Researcher: How does a binder grip a patch crowded with arginines and lysines, with acidic and aromatic side chains mixed in? Charged groups are comfortable in water, so covering them has a cost.

Modeller: That is the problem at this site, formed mostly by strands, on the PH domain-containing protein DDB_G0287875 from Dictyostelium discoideum. All structures and binding effects here are computed, not measured.

Researcher: The target sequence is: SKGKSGWLLRKRPGRYDKLYSVSKADKYLRLYENEDTDNDPLYELSLENSIIELKQDLHLQLTLGNSERYIFTHESESEIVSWAQELQATMN

The starting binder, a nanobody, is: AVQLQASGGGFVQPGGSLRLSCAASGFTFGSLQMGWFRQAPGKEREFVSDIDSTGLDIDYADSVKGRFTISRDNSKNTVYLQMNSLRAEDTATYYCARYEWRDDAFDIWGQGTQVTVSS

A model of the two together, with the target as the first chain:
């Protein structure tokens, strides 16, 4: 995989948080407050031993090797599908 | 099945402190998004605080901000609520609950623990 970057919506009780998301070949998903990726990410998620599931309601569930769970979605169906494919390819 | 057990309530003078605990069982390795709520007699249940699976994404009700601290220890499947500078209006039964994102609602509730702040 060549990587992917773009905005994702992370599900929280009663809201979604918009995070600039970056996936690279190093098997990390980094989540930033904005597009200025020179800053430290808010979250740096190891994809090693993780599970990615695209649910029927187009929410992407990422379960990390340490069992932490993240729920993402996007306004565009094709974009969230593309993210699911990219993250799965990165872990293969 | 997921079960939640809240504890740590009691009687305390105004200005005092208490630490509540909520232990979870019935899941494997997994962090749950968790919340604390409270209900005083004759009042609606109200939100106090919540915490995401990582412990890094935290919200508080305005009425408790700066006085209460939510935290979690995932190795013990436990969430805590440290309550400082307690006031009479904090008197309530405190409940912990698990968030279910599919329903956008807290769906599993612990038994409450009573907190009474009295001079």
């Amino acid at each position: 995989s060549k990587g992917k970057s773009g905005w994702l919506l992370r599900k929280r009780p009663g809201r979604y948080d918009k995070l600039y998301s970056v996936s690279k070949a190093d098997k990390y998903l980094r989540l930033y407050e904005n597009e200025d990726t020179d800053n430290d990410p808010l979250y740096e998620l190891s994809l090693e031993n993780s599970i990615i599931e695209l649910k029927q309601d187009l929410h992407l569930q990422l379960t990390l090797g340490n069992s932490e769970r993240y729920i993402f979605t996007h306004e565009s169906e094709s974009e969230i599908v593309s993210w699911a494919q990219e993250l799965q390819a990165t872990m293969n | 099945a997921v079960q939640l057990q809240a504890s740590g309530g009691g009687f305390v003078q105004p200005g005092g402190s208490l630490r509540l605990s909520c232990a979870a069982s019935g899941f494997t390795f997994g962090s749950l998004q968790m919340g604390w709520f409270r209900q005083a007699p004759g009042k609606e249940r109200e939100f106090v605080s919540d915490i995401d699976s990582t412990g890094l994404d935290i919200d508080y009700a305005d009425s408790v901000k700066g006085r209460f601290t939510i935290s979690r220890d995932n190795s013990k499947n436990t969430v805590y609520l440290q309550m400082n500078s307690l006031r009479a209006e904090d008197t309530a039964t405190y409940y912990c609950a698990r968030y279910e994102w599919r329903d956008d609602a807290f769906d599993i509730w612990g038994q409450g623990t009573q907190v009474t702040v009295s001079s």

Numbering runs sequentially along each chain, without an antibody scheme. We begin with Leu56His in the binder's CDR2. The starting design has no reliable placement on the target, so the leucine's contacts are unknown. Is the variant better, worse or a tie?

Modeller: Far better, by prediction, and it becomes the template, the best design so far, on which we build. His56 makes no consistent contact with the target, so its contacts do not explain the gain.

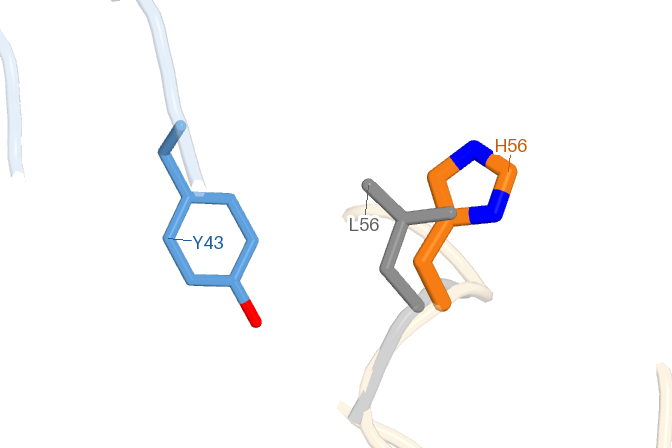
Leu56His near target Tyr43, with the old side chain gray, the new one orange and the target's residues blue. In every panel, a dashed line is a polar contact in that particular model; the description keeps to bonds found in a majority of the models.

Researcher: Gly30 in CDR1 only grazes target Ser67 and Glu68. Does Gly30Asn make the association less stable?

Modeller: No, predicted stability is about the same, and the template stays. The asparagine hydrogen-bonds to the backbone of target Asn66 and rests against Ser67. That bond may only repay the cost of taking the amide out of water.

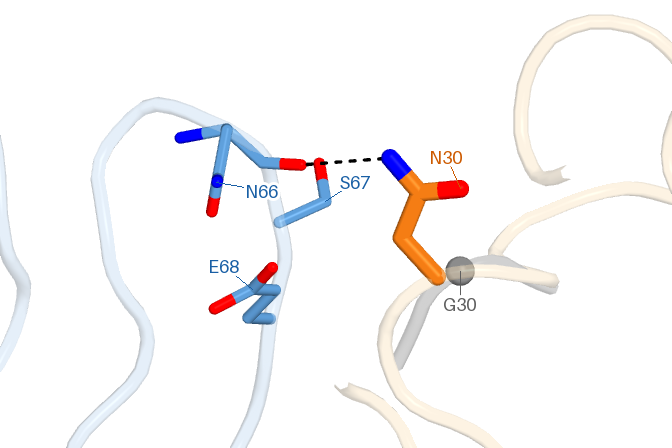
Gly30Asn with target Asn66, Ser67 and Glu68.

Researcher: What's the binding outcome of Gly30Gln, a longer amide replacing that same lightly touching glycine?

Modeller: No meaningful shift is predicted, so it is not kept. The glutamine lies against target Ser67, a contact that apparently adds little.

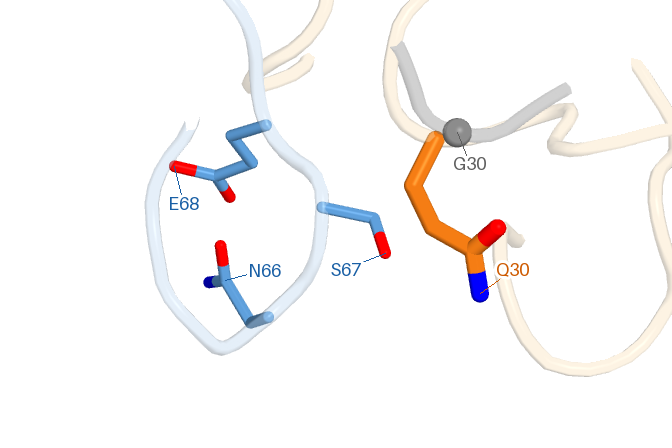
Gly30Gln with target Asn66, Ser67 and Glu68.

Researcher: Asp50 in CDR2 forms a salt bridge with target Arg12. Should Asp50Trp be considered a gain-of-binding variant?

Modeller: No, it is predicted to lose a great deal of binding, and Asp50 stays. The binder no longer settles into a dependable pose. Tryptophan removes the arginine's charge partner and adds a bulky ring, and either change could be responsible.

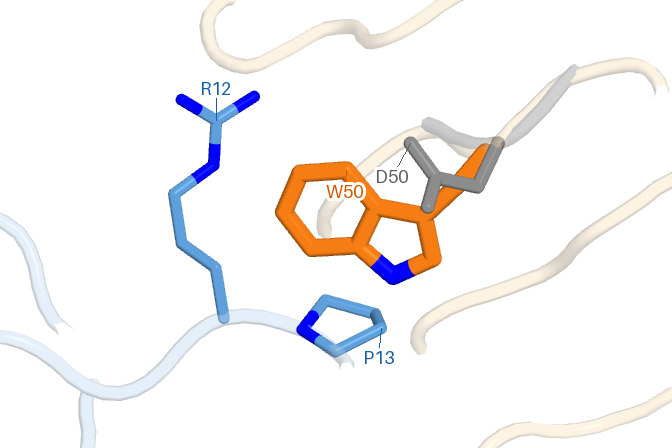
Asp50Trp with target Arg12 and Pro13.

Researcher: Back to binder Gly30, at the fringe of target Ser67 and Glu68. Tighter or looser binding after Gly30Ser?

Modeller: Tighter, as modelled, and Ser30 joins the template. It only brushes target Asn66, Ser67, Glu68 and Arg69, so the contacts offer no clear reason. Since both amides tied with glycine, a small polar side chain may simply fit this edge best.

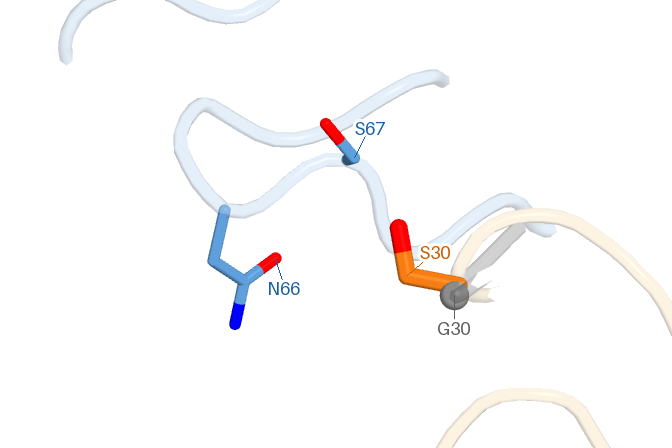
Gly30Ser with target Asn66 and Ser67.

Researcher: Ile51 in CDR2 makes glancing contact with target Arg12. Relative to the template, would Ile51Trp be expected to raise or lower binding?

Modeller: Lower it, most likely, and by a lot, so Ile51 stays. The tryptophan also hardly reaches Arg12. Binder Ser31, Gln33 and His56 gain contact with target Glu68, Pro13 and Tyr43, respectively. But Gln33 loses its hydrogen bond to the backbone of target Lys11, and target Arg12 loses both the Asp50 salt bridge and its bond to the backbone of binder Asp57. The large ring probably displaces its neighbours.

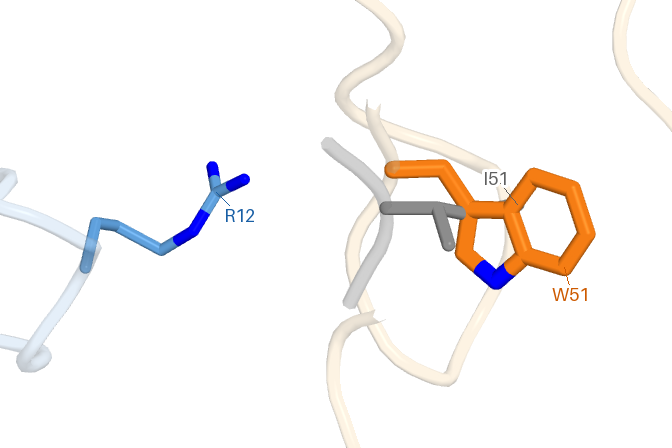
Ile51Trp with target Arg12.

Researcher: Leu32 in CDR1 has no lasting contact with the target. How would you tag Leu32Asn: better, worse or tie?

Modeller: Far better in the predictions, and Asn32 enters the template. It has no lasting target contact either. An effect on the loop's shape is possible, but the contacts leave the result unexplained.

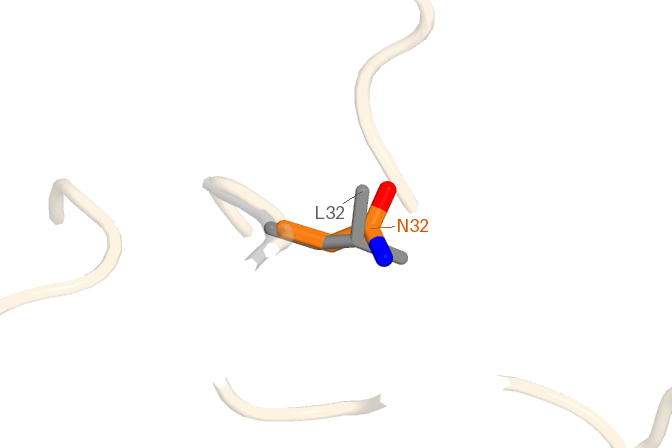
Leu32Asn, with no target residue close enough to be drawn.

Researcher: Thr54 in CDR2 sits against target Glu68 and Tyr70. Does Thr54Gln make the association less stable?

Modeller: Yes, the modelled association is less stable, so the substitution is dropped. Glutamine hydrogen-bonds to both residues and still leans on Glu68. Binder His56 now meets target Tyr43, while binder Asp57 loses a salt bridge to target Arg10. The longer side chain may be awkward to accommodate, despite its new bonds.

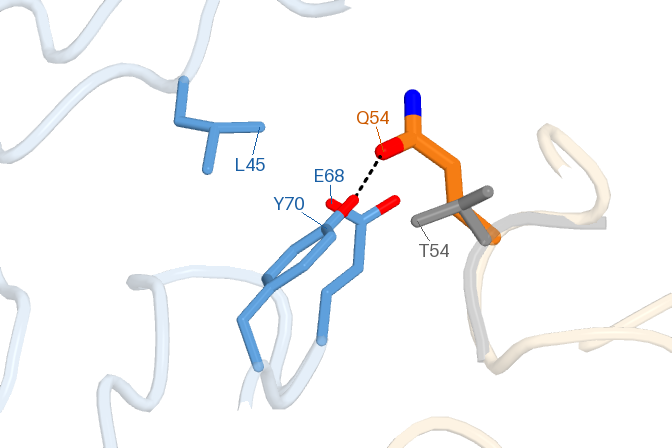
Thr54Gln with target Leu45, Glu68 and Tyr70.

Researcher: Thr54Gly removes the side chain that meets target Glu68 and Tyr70. What's the binding outcome?

Modeller: No meaningful computed shift, and the template is unchanged. Glycine scarcely reaches either residue, and the bridge from binder Asp57 to target Arg10 is lost again. Binder Ser30 gains a hydrogen bond to the backbone of target Asn66 and contact with Ser67, and binder His56 meets target Tyr43. Gains and losses may cancel.

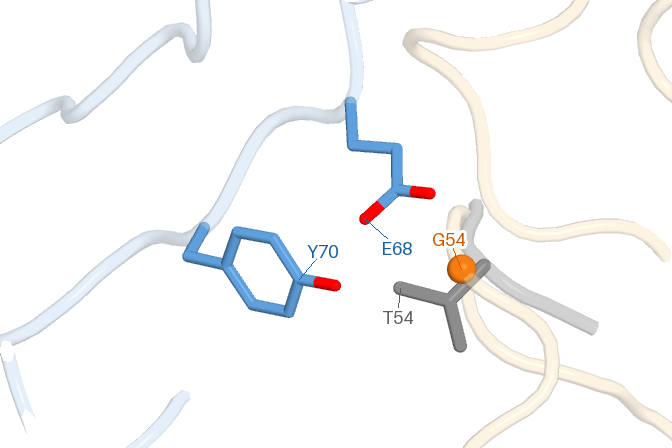
Thr54Gly with target Glu68 and Tyr70.

Researcher: Asp52 in CDR2 lies against target Arg10 and Arg12, with a salt bridge to Arg10. Is Asp52Asn a gain-of-binding variant?

Modeller: No, predicted binding falls steeply, and Asp52 stays. Asparagine keeps only a faint contact with Arg10. Binder Ser31 loses its hold on target Ser67 and Arg69, and binder Gln33 its bond to target Lys11. New contacts, from Gln33 to target Pro13 and from binder His56 and Asp57 to target Tyr43, do not compensate. Asparagine is nearly aspartate's size, which suggests that the charge is what matters.

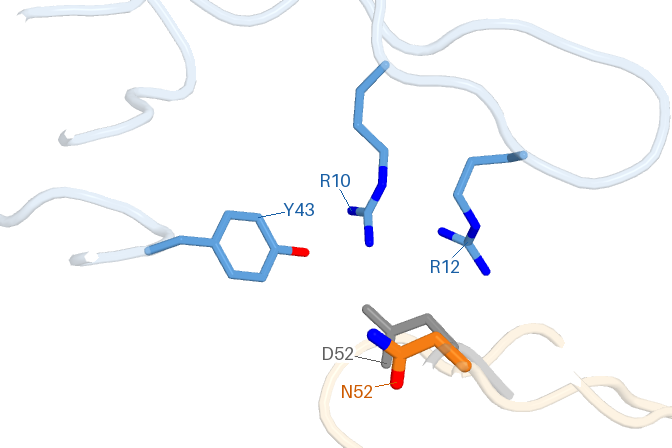
Asp52Asn with target Arg10, Arg12 and Tyr43.

Researcher: This round returns to binder Thr54, resting on target Glu68 and Tyr70. Tighter or looser after Thr54Ser?

Modeller: Tighter, by prediction, and Ser54 is carried forward. It only skims target Tyr43, Glu68 and Tyr70. With glutamine worse and glycine level, a hydroxyl with minimal bulk may suit this spot, though no particular contact shows why.

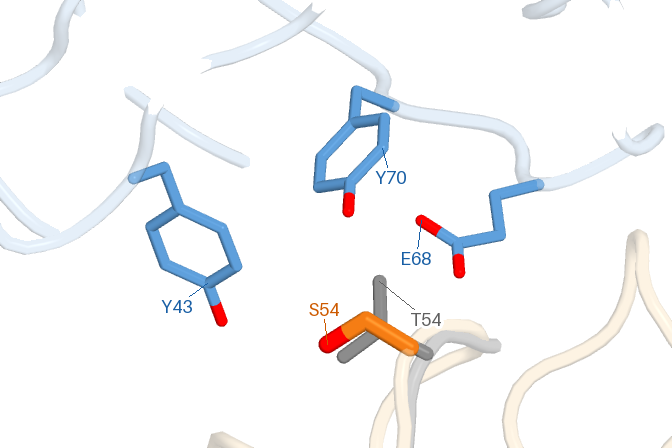
Thr54Ser with target Tyr43, Glu68 and Tyr70.

Researcher: Asp104 in CDR3 lies along target Lys11, forms a salt bridge with it and hydrogen-bonds to the backbone of Gly14. Would Asp104Tyr be expected to raise or lower binding?

Modeller: Lower it sharply, most likely, so Asp104 stays. No trustworthy placement of the binder emerges. A large neutral ring presumably cannot replace a compact carboxylate that serves both a charge and a backbone group.

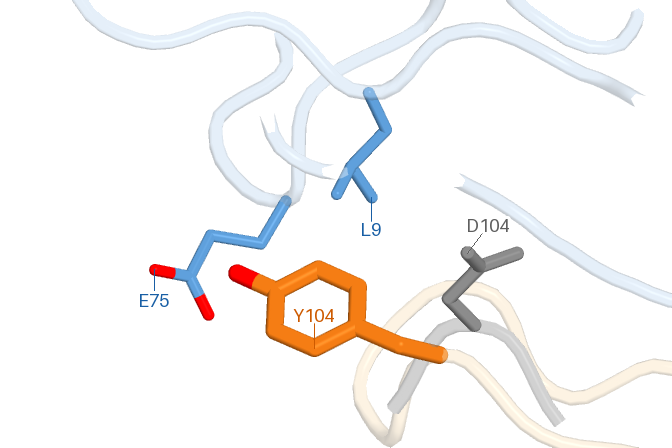
Asp104Tyr, with the old binder laid onto the new pose and target Leu9 and Glu75 drawn.

Researcher: Phe106 in CDR3 rests on target Pro13. Is Phe106Tyr better, worse or a tie?

Modeller: A predicted tie, and the template keeps phenylalanine. Tyrosine also rests on Pro13, although binder Tyr99 loses contact with target Arg12. The shared aromatic ring probably does the work against proline.

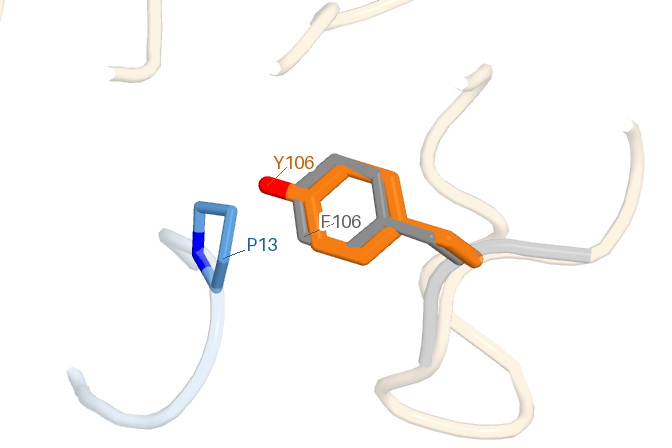
Phe106Tyr with target Pro13.

Researcher: Asp57 in CDR2 holds target Arg12 through close contact, a salt bridge and a hydrogen bond from its own backbone, but it sits near the like charge of target Asp17. Does Asp57Gln make the association less stable?

Modeller: Yes, predicted stability falls, and Asp57 stays. Glutamine keeps the backbone bond and the contact with Arg12, and reaches target Tyr43, but the salt bridge is gone. Binder Asp52 also loses contact with Arg12, while binder Ser30 gains a bond to the backbone of target Asn66. Pairing with the arginine seems worth more than relieving the repulsion.

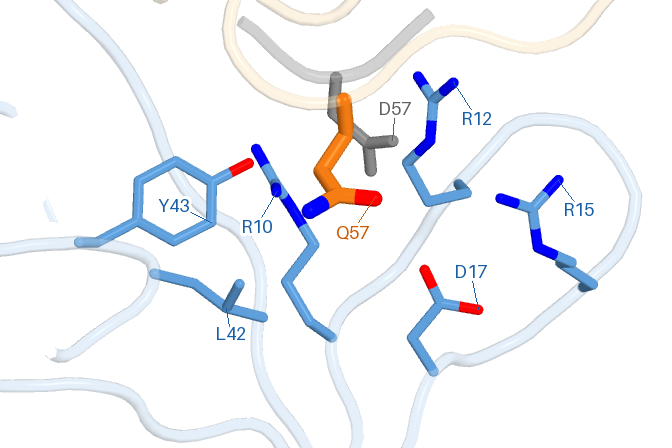
Asp57Gln with target Arg10, Arg12, Arg15, Asp17, Leu42 and Tyr43.

Researcher: Which design ranks best overall?

Modeller: Gly30Ser/Leu32Asn/Thr54Ser/Leu56His, which has a confidently modelled interface and is predicted to bind far better than the start. Its sequence is: AVQLQASGGGFVQPGGSLRLSCAASGFTFSSNQMGWFRQAPGKEREFVSDIDSSGHDIDYADSVKGRFTISRDNSKNTVYLQMNSLRAEDTATYYCARYEWRDDAFDIWGQGTQVTVSS

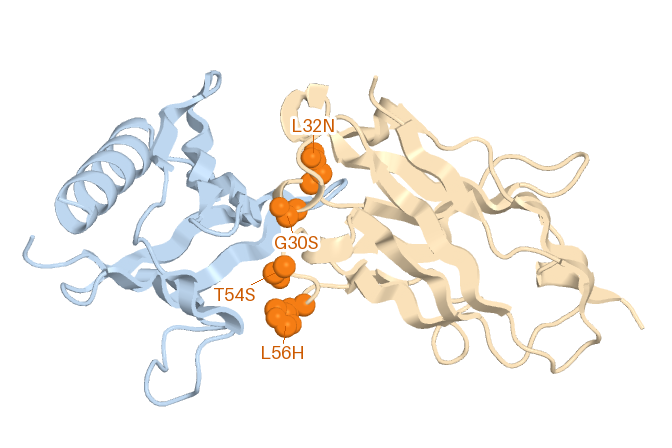
The whole final complex, with the target pale blue, the binder pale orange and the side chains that differ from the start as orange spheres.

Researcher: So what does this target want from a binder?

Modeller: The predictions favor carboxylates facing its basic residues: binder Asp50 and Asp57 on target Arg12, Asp52 on Arg10, and Asp104 on Lys11. Binder Asp59, never varied, also bridges target Arg12 and Arg15.

Aromatic rings in CDR3 supply packing. Tyr99 covers target Arg12 and Pro13, and either phenylalanine or tyrosine serves at binder position 106. Binder Trp101 lies against target Lys55, His59 and Ile71 and hydrogen-bonds to Gln61. Binder Ser31, Gln33 and Ser53 bond to the target's backbone, though they, like Tyr99 and Trp101, are untested by substitution.

Around this core, the predictions favor serine at binder positions 30 and 54, asparagine at 32 and histidine at 56, despite little direct contact. They argue against tryptophan at 51, a long side chain such as glutamine at 54, and trading the salt-bridging aspartates for neutral residues.